The surface covered by this nanobody lay on a putative ferrous iron regulator from Termititenax, where a helix bearing leucines and an arginine met a set of strands. It offered a hydrophobic patch, a stretch of backbone open to hydrogen bonding, and neighboring loops with polar and acidic side chains.

The target sequence, which may be one domain of the protein, was: MERNSKQQNERTLAVLKVFYKELLGLTAKKAAEQAEILASGISPEILERFCALIGHGQTHNIPTGPCCAQAKQFNAATVLPLNRLPLGVNAKVIYIRAAQDQALARLYELGVYPGQTLRIQQLYPTYILLVDGVRLAIDGRLAKLIYVEKI

The starting nanobody was: QVQLVESGGGLVQPGGSLRLSCAASGFTLSDYDMGWFRQDPGKEREFVAALMGYVDGTAYADSVKGRFTISRDNAKNTLYLQMNNPKPEDTAVYYCARQDGGVLALDARYFDYWGQGTQVTVSS

This is the structural model for those sequences.
């Protein structure tokens, strides 16, 4: 009982640190500080949602939880930034690294978020993505921030 | 008050050329993503070309690639569509439109401001 609660606390901090560092772009120090604050009040259900947003624990070599056991298994070696995805190959978005705040919100608004499938229709002069029937143009900087896995 | 005013439409023969202009006021053109769309009577607006605000990133409909070129003049706050080798199928009302920059959706529903349109007729 006490050992399971300690392991749950360690996982909670690990998930939140990845979220703050990788998705929100905070420094390791600030990510750890913010993770401590949020961990004290976060519910298990919300934590599992955060875990899904970061692409689950295995993607980042952190402890797994209930949501990870039900997710399709993948590992860090098969997750690549979108700029390395071949033209015409279908892929699933695993996570998106922090960019400027408006770019992340805009990507989510337009359907680019974890779990969504996409493919590249054009690499040059601009990336053109097909996402749920909608074509989106992004620059190479944003393409480097979107992490995907081939389907 | 945001305004987009298209001009330069008219009659053109196949194989000729025509340049459309879109004068923007009320905002700085390079801060937004911009597009050209076209519409036949009774049909939905069709994507033609788009230009990202911060970079020279462009996108074109397959039907116009290699023939049309989108560009801008930031000093004049004006967007252009150079139409080379037009075909009868290019006959339409052409609209310029604006959307928030950063990630450019090529679907008309994601553009929030539109011009009045300019008619292009390509003789058959």

Numbering runs sequentially along each chain, not by an antibody scheme. All structures and effects came from a computer model's assessment of the interface, and none was confirmed by experiment.

At the start, CDR3 made most of the contacts. Binder V103 nestled among target R106, L107, L110, L136 and I138, while binder L104 and L106 paired their backbones with target A137 and R135, respectively. Binder A105 and Y110 rested on target L110, and binder Q99 hydrogen-bonded to target R106. In CDR2, M52 lay against target I138 and T58 made a backbone hydrogen bond with target T126. Framework K65 bonded to target Q122. Each variant was compared with the parent sequence, the best design up to that point.

## Variant 1: T58G+L104I

T58G+L104I was predicted to impair binding. In CDR2, G58 lost the backbone hydrogen bond to target T126 and only grazed that loop. In CDR3, I104 kept its backbone pairing with target A137 but no longer packed there. These losses may have outweighed new packing by binder M52 and Q99 against target D139 and R106.

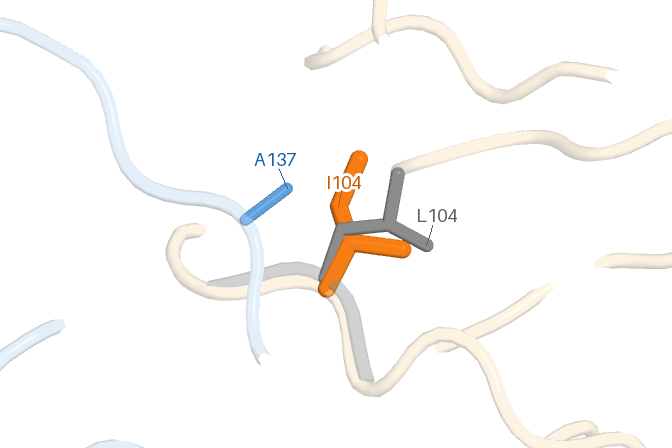
L104I beside target A137, with the old side chain in gray, the new one in orange and the target in blue. In every panel, a dashed line is a polar contact in that particular model; only those that persist from model to model count as bonds in the text.

## Variant 2: V55R+A59W

The calculation disfavored V55R+A59W. Both CDR2 positions had been marginal contacts. W59 now packed against target I128, and R55 formed a salt bridge with target D139, but also approached the positive target R141. Elsewhere, binder T58 lost its hydrogen bond, V103 lost target I138, and binder D100 neared the like-charged target E109. The larger side chains may have gained their contacts by unsettling others.

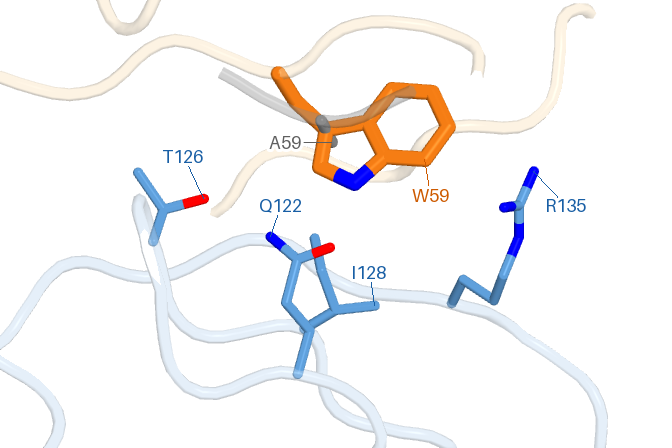
A59W with target Q122, T126, I128 and R135.

## Variant 3: G102V+V103I

G102V+V103I was predicted to diminish binding sharply. Where glycine had hardly met the target, V102 in CDR3 pressed against target Q102, A103 and R106. Binder I103 kept its helix contacts and added target A103 and L142, but gave up the strand residues L136 and I138. Extra bulk plausibly prevented the loop from spanning helix and strand together.

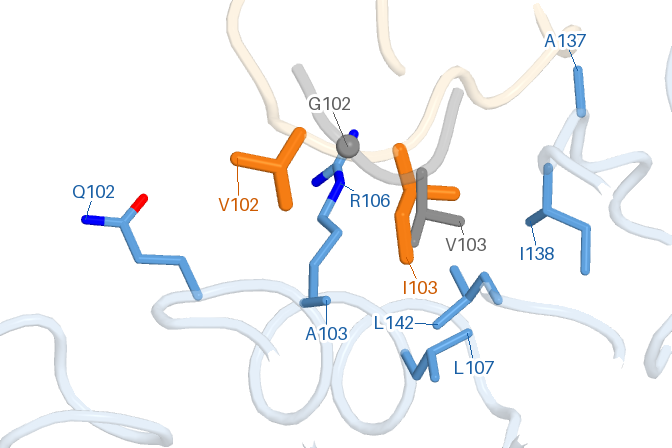
G102V+V103I among target Q102, A103, R106, L107, I138 and L142.

## Variant 4: M52F+D100P

Predicted binding was essentially unchanged by M52F+D100P. In CDR2, F52 retained methionine's contact with target I138 and spread its ring onto T126 and A137. In CDR3, P100 packed against target R106, which aspartate had only brushed. The added contacts did not explain the lack of gain, and the starting design remained the parent sequence.

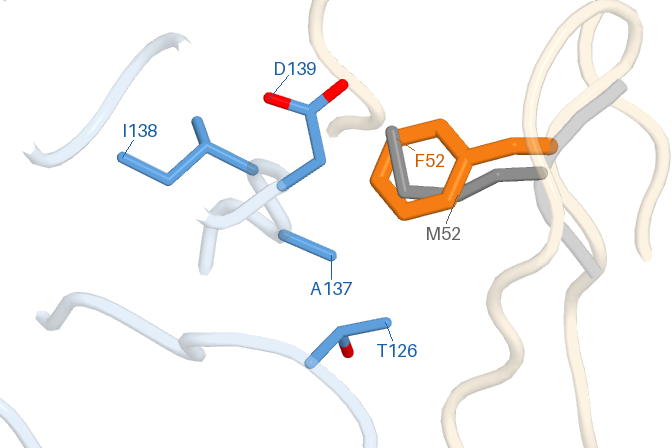
M52F with target T126, A137, I138 and D139.

## Variant 5: D100P+G101V

D100P+G101V was predicted to improve binding. Proline again turned a glancing contact with target R106 into packing, while binder position 101 had no lasting target contact as either glycine or valine. Both swaps restrict backbone freedom, so they may have steadied CDR3 in its bound shape, although neither was tested alone. Both were carried into the new parent sequence.

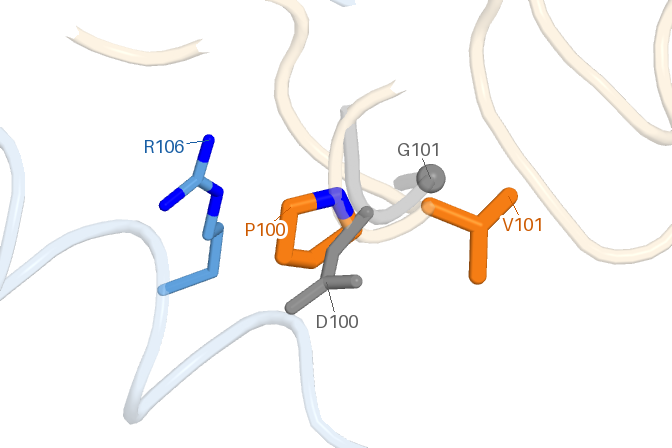
D100P+G101V beside target R106.

## Variant 6: L104W+A105P

The calculation strongly disfavored L104W+A105P. In the parent sequence, these CDR3 residues had paired with target A137 and rested on target L110, respectively. The variant could not be placed reliably, so its contacts were unknown. A bulky indole next to a proline, which lacks a backbone NH, may have been incompatible with this strand-pairing segment.

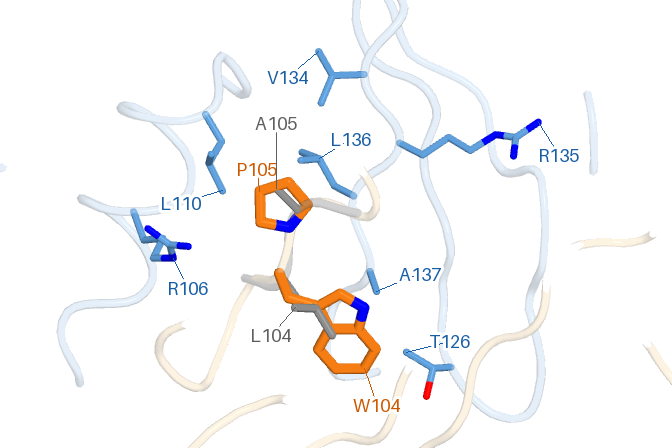
L104W+A105P with target R106, L110, T126 and V134 through A137.

## Variant 7: M52F+P100D

M52F+P100D was predicted to impair binding severely. F52 again reached beyond target I138 to T126 and A137, while the restored aspartate lost proline's packing against target R106. Although opposite in charge to that arginine, D100 formed no salt bridge with it. The result suggested that proline mattered next to binder V101, though the simultaneous CDR2 swap left this uncertain.

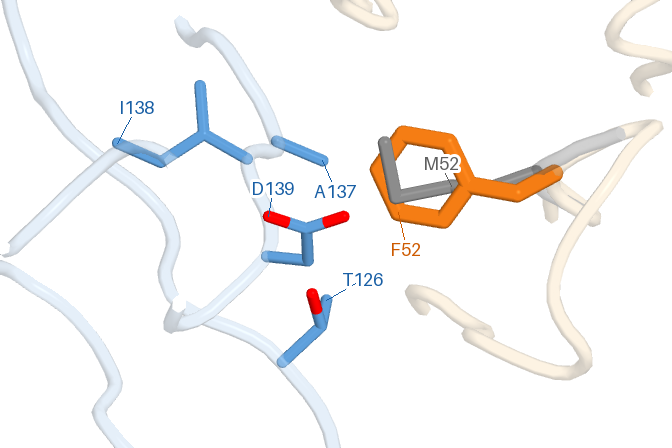
M52F against target T126 and A137 through D139.

## Variant 8: V55T+L106Y

V55T+L106Y was heavily disfavored by the calculation. Binder V55 had lain against target D139, and L106 in CDR3 had packed against target I128 and R135 while pairing with the R135 backbone. No dependable arrangement emerged for the variant. Threonine is close to valine in size, so the larger tyrosine seemed the likelier source of disruption.

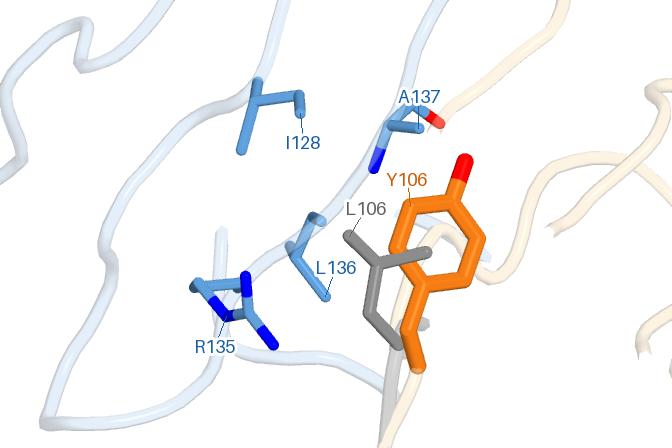
L106Y, overlaid on the pose of the parent sequence, with target I128, R135, L136 and A137.

## Variant 9: Y54D+V55T

Y54D+V55T left predicted binding about where it was. T55 preserved valine's packing against target D139. Binder Y54 had made no persistent contact, and D54 brought a negative charge near that same aspartate without evident net cost. Neither CDR2 swap was kept, but the apparent tolerance of T55 pointed further toward L106Y as the problem in variant 8.

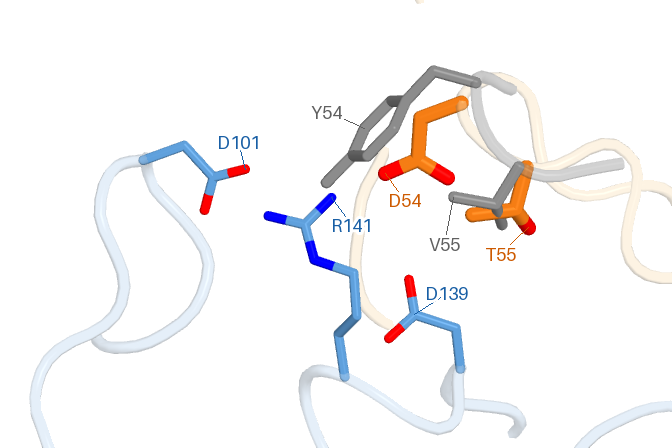
Y54D+V55T near target D101, D139 and R141.

## Variant 10: Q99M+L106Q

The CDR3 pair Q99M+L106Q was predicted to diminish binding greatly. The complex was too uncertain to reveal new contacts. Methionine could not be expected to reproduce glutamine's hydrogen bond to target R106, and Q106 put a polar amide where leucine had covered target I128 and R135. Either change could have been responsible.

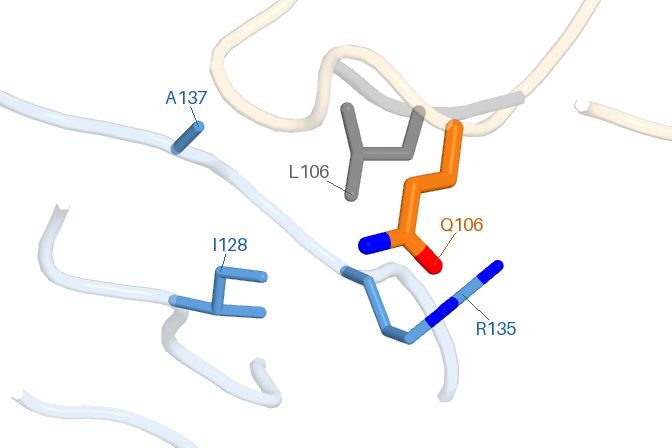
L106Q, superimposed on the pose of the parent sequence, with target I128, R135 and A137.

## Variant 11: G57Q+L106E

The calculation strongly disfavored G57Q+L106E. Binder G57 in CDR2 had only skimmed target T126, whereas L106 had sat firmly on the strands, and the variant had no trustworthy placement. Glutamate might seem a natural partner for target R135, but the site more probably called for nonpolar packing. Losing glycine's flexibility may also have contributed.

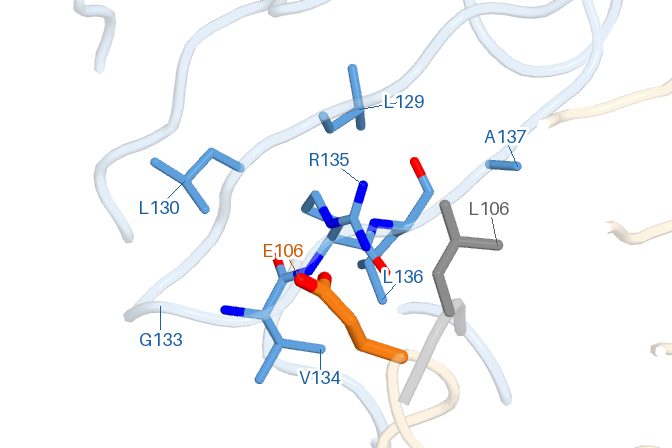
L106E, laid onto the pose of the parent sequence, with target L129, L130 and G133 through A137.

## Variant 12: P100S+L104V

P100S+L104V was predicted to impair binding by a wide margin. Serine scarcely reached target R106, where proline had packed, and V104 kept the backbone bond to target A137 but lost leucine's packing. Binder Q99 gained packing against target R106, evidently without compensating. The smaller side chains may have left CDR3 both looser and less closely fitted.

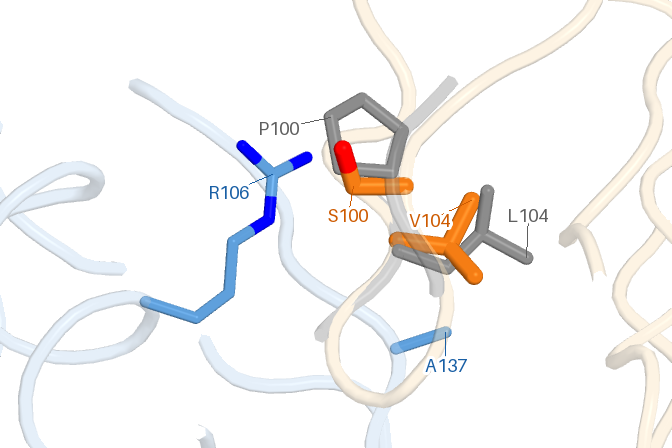
P100S+L104V with target R106 and A137.

## Variant 13: M52F+L104I

M52F+L104I was predicted to boost binding. F52 covered target T126, A137 and I138, where methionine had packed only against I138. I104 preserved the backbone pairing with target A137 while giving up its packing there, so the ring may have taken over that surface. Both swaps had appeared in variants that brought no gain, suggesting that their value depended on the accompanying residues. Together they entered the parent sequence.

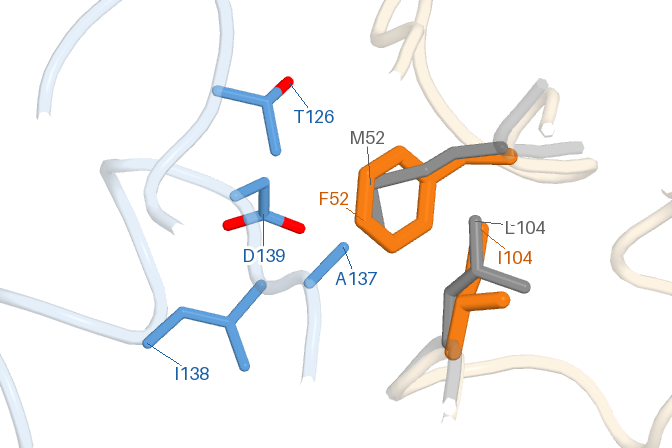
M52F+L104I beside target T126, A137, I138 and D139.

## Variant 14: F52I+R109K

F52I+R109K was strongly disfavored by the calculation. I52 packed against target I138 and D139 but lost the ring's contacts with T126 and A137. In CDR3, K109 lost the faint contact that arginine had made with target V134. Since that contact was peripheral, replacing the broad aromatic face with a shorter, branched side chain seemed the more likely cause.

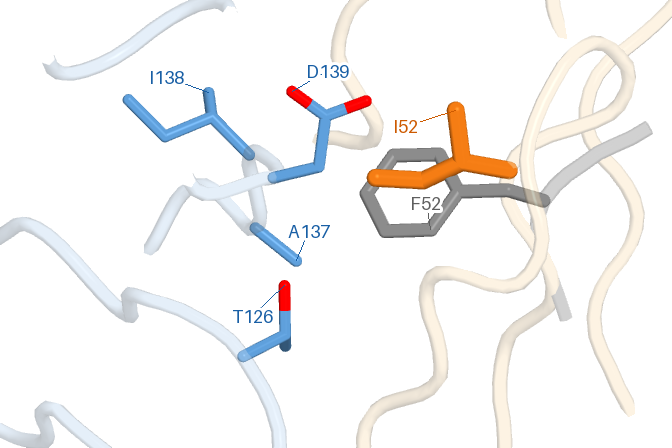
F52I with target T126, A137, I138 and D139.

## Variant 15: F52I+G57H

The CDR2 pair F52I+G57H was predicted to diminish binding steeply. I52 merely brushed target T126 and A137, where phenylalanine had packed, and H57 only skirted target P125 and T126, adding little to glycine's contact. Binder I104 picked up packing against target A137. The two large losses sharing F52I supported a role for the ring, although neither isolated it.

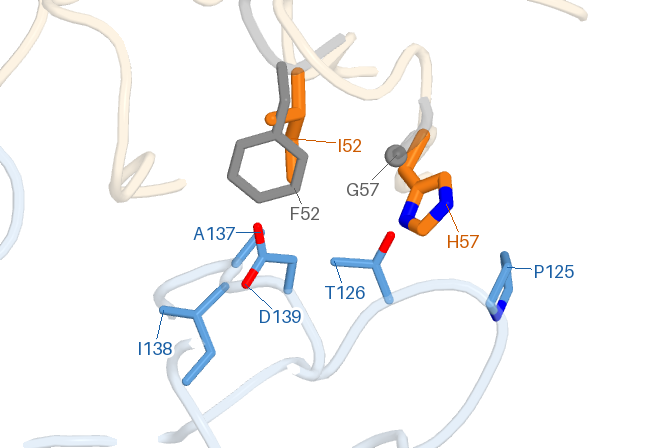
F52I+G57H with target P125, T126 and A137 through D139.

## Variant 16: I104V+Y110W

I104V+Y110W was predicted to impair binding greatly. V104 maintained the CDR3 backbone bond to target A137. Binder Y110 had bridged target L110 on the helix and V134 on the strand, whereas W110 lay only against the helix residues E109 and L110. Losing that bridge may have mattered, but V104 had also featured in a large loss in variant 12.

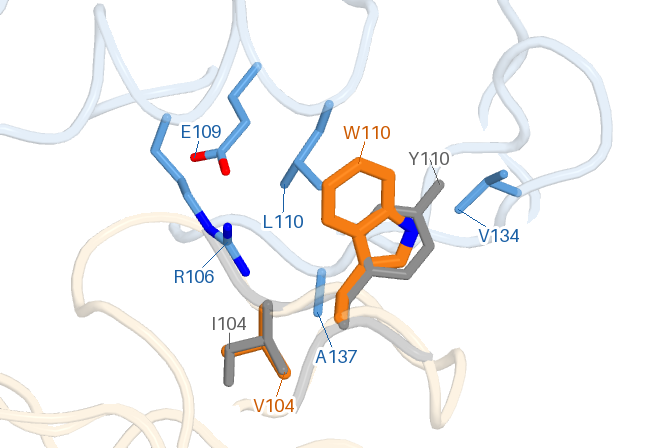
I104V+Y110W among target R106, E109, L110, V134 and A137.

## Variant 17: T58G+F111Y

The calculation favored T58G+F111Y. Unlike in variant 1, G58 retained the backbone hydrogen bond to target T126, so that bond did not require threonine's side chain. Position 111 in CDR3 had no sustained target contact before or after. Elsewhere, binder F52 gained packing against target D139 and I104 against A137, while binder L106 exchanged target I128 for L136. The benefit may have come indirectly from a resettling of the loops, and both swaps were kept.

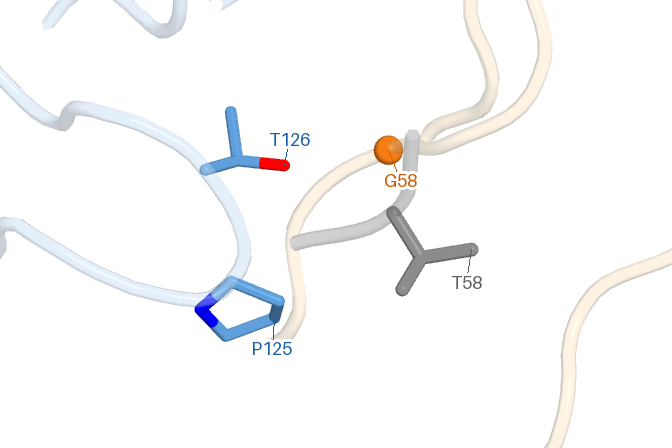
T58G beside target P125 and T126.

## The resulting design

Variant 17 was the best design overall, carrying M52F+T58G+D100P+G101V+L104I+F111Y. It was predicted to bind far better than the starting nanobody, and its interface was modelled with confidence. In that complex, binder V101 also rested against target Q102.

Its sequence was: QVQLVESGGGLVQPGGSLRLSCAASGFTLSDYDMGWFRQDPGKEREFVAALFGYVDGGAYADSVKGRFTISRDNAKNTLYLQMNNPKPEDTAVYYCARQPVGVIALDARYYDYWGQGTQVTVSS

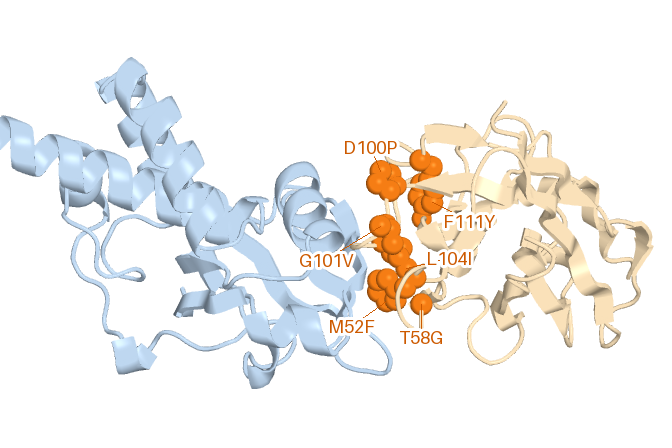
The whole final complex, with the target in pale blue, the binder in pale orange and the side chains that differ from the start as orange spheres.

The predictions favored a binder whose CDR3 paired its backbone with target R135 and A137 while covering both helix and strand with nonpolar side chains. That meant a compact valine at binder position 103, isoleucine or leucine at 104, leucine at 106 and tyrosine at 110. Target R106 was best met by a hydrogen-bonding glutamine at binder position 99 and a proline at 100, followed by valine. In CDR2, the favored arrangement combined an aromatic ring at 52, in the company of I104, with a backbone hydrogen bond from position 58 to target T126.

Because swaps came in pairs, the features to avoid remained inferences: extra bulk at binder positions 102 and 103, tryptophan with proline at 104 and 105, valine at 104, polar or aromatic replacements at 106, and the removal of P100 or F52 once established. A new salt bridge or a larger side chain was no assurance of better predicted binding when existing packing or backbone bonds were lost in exchange.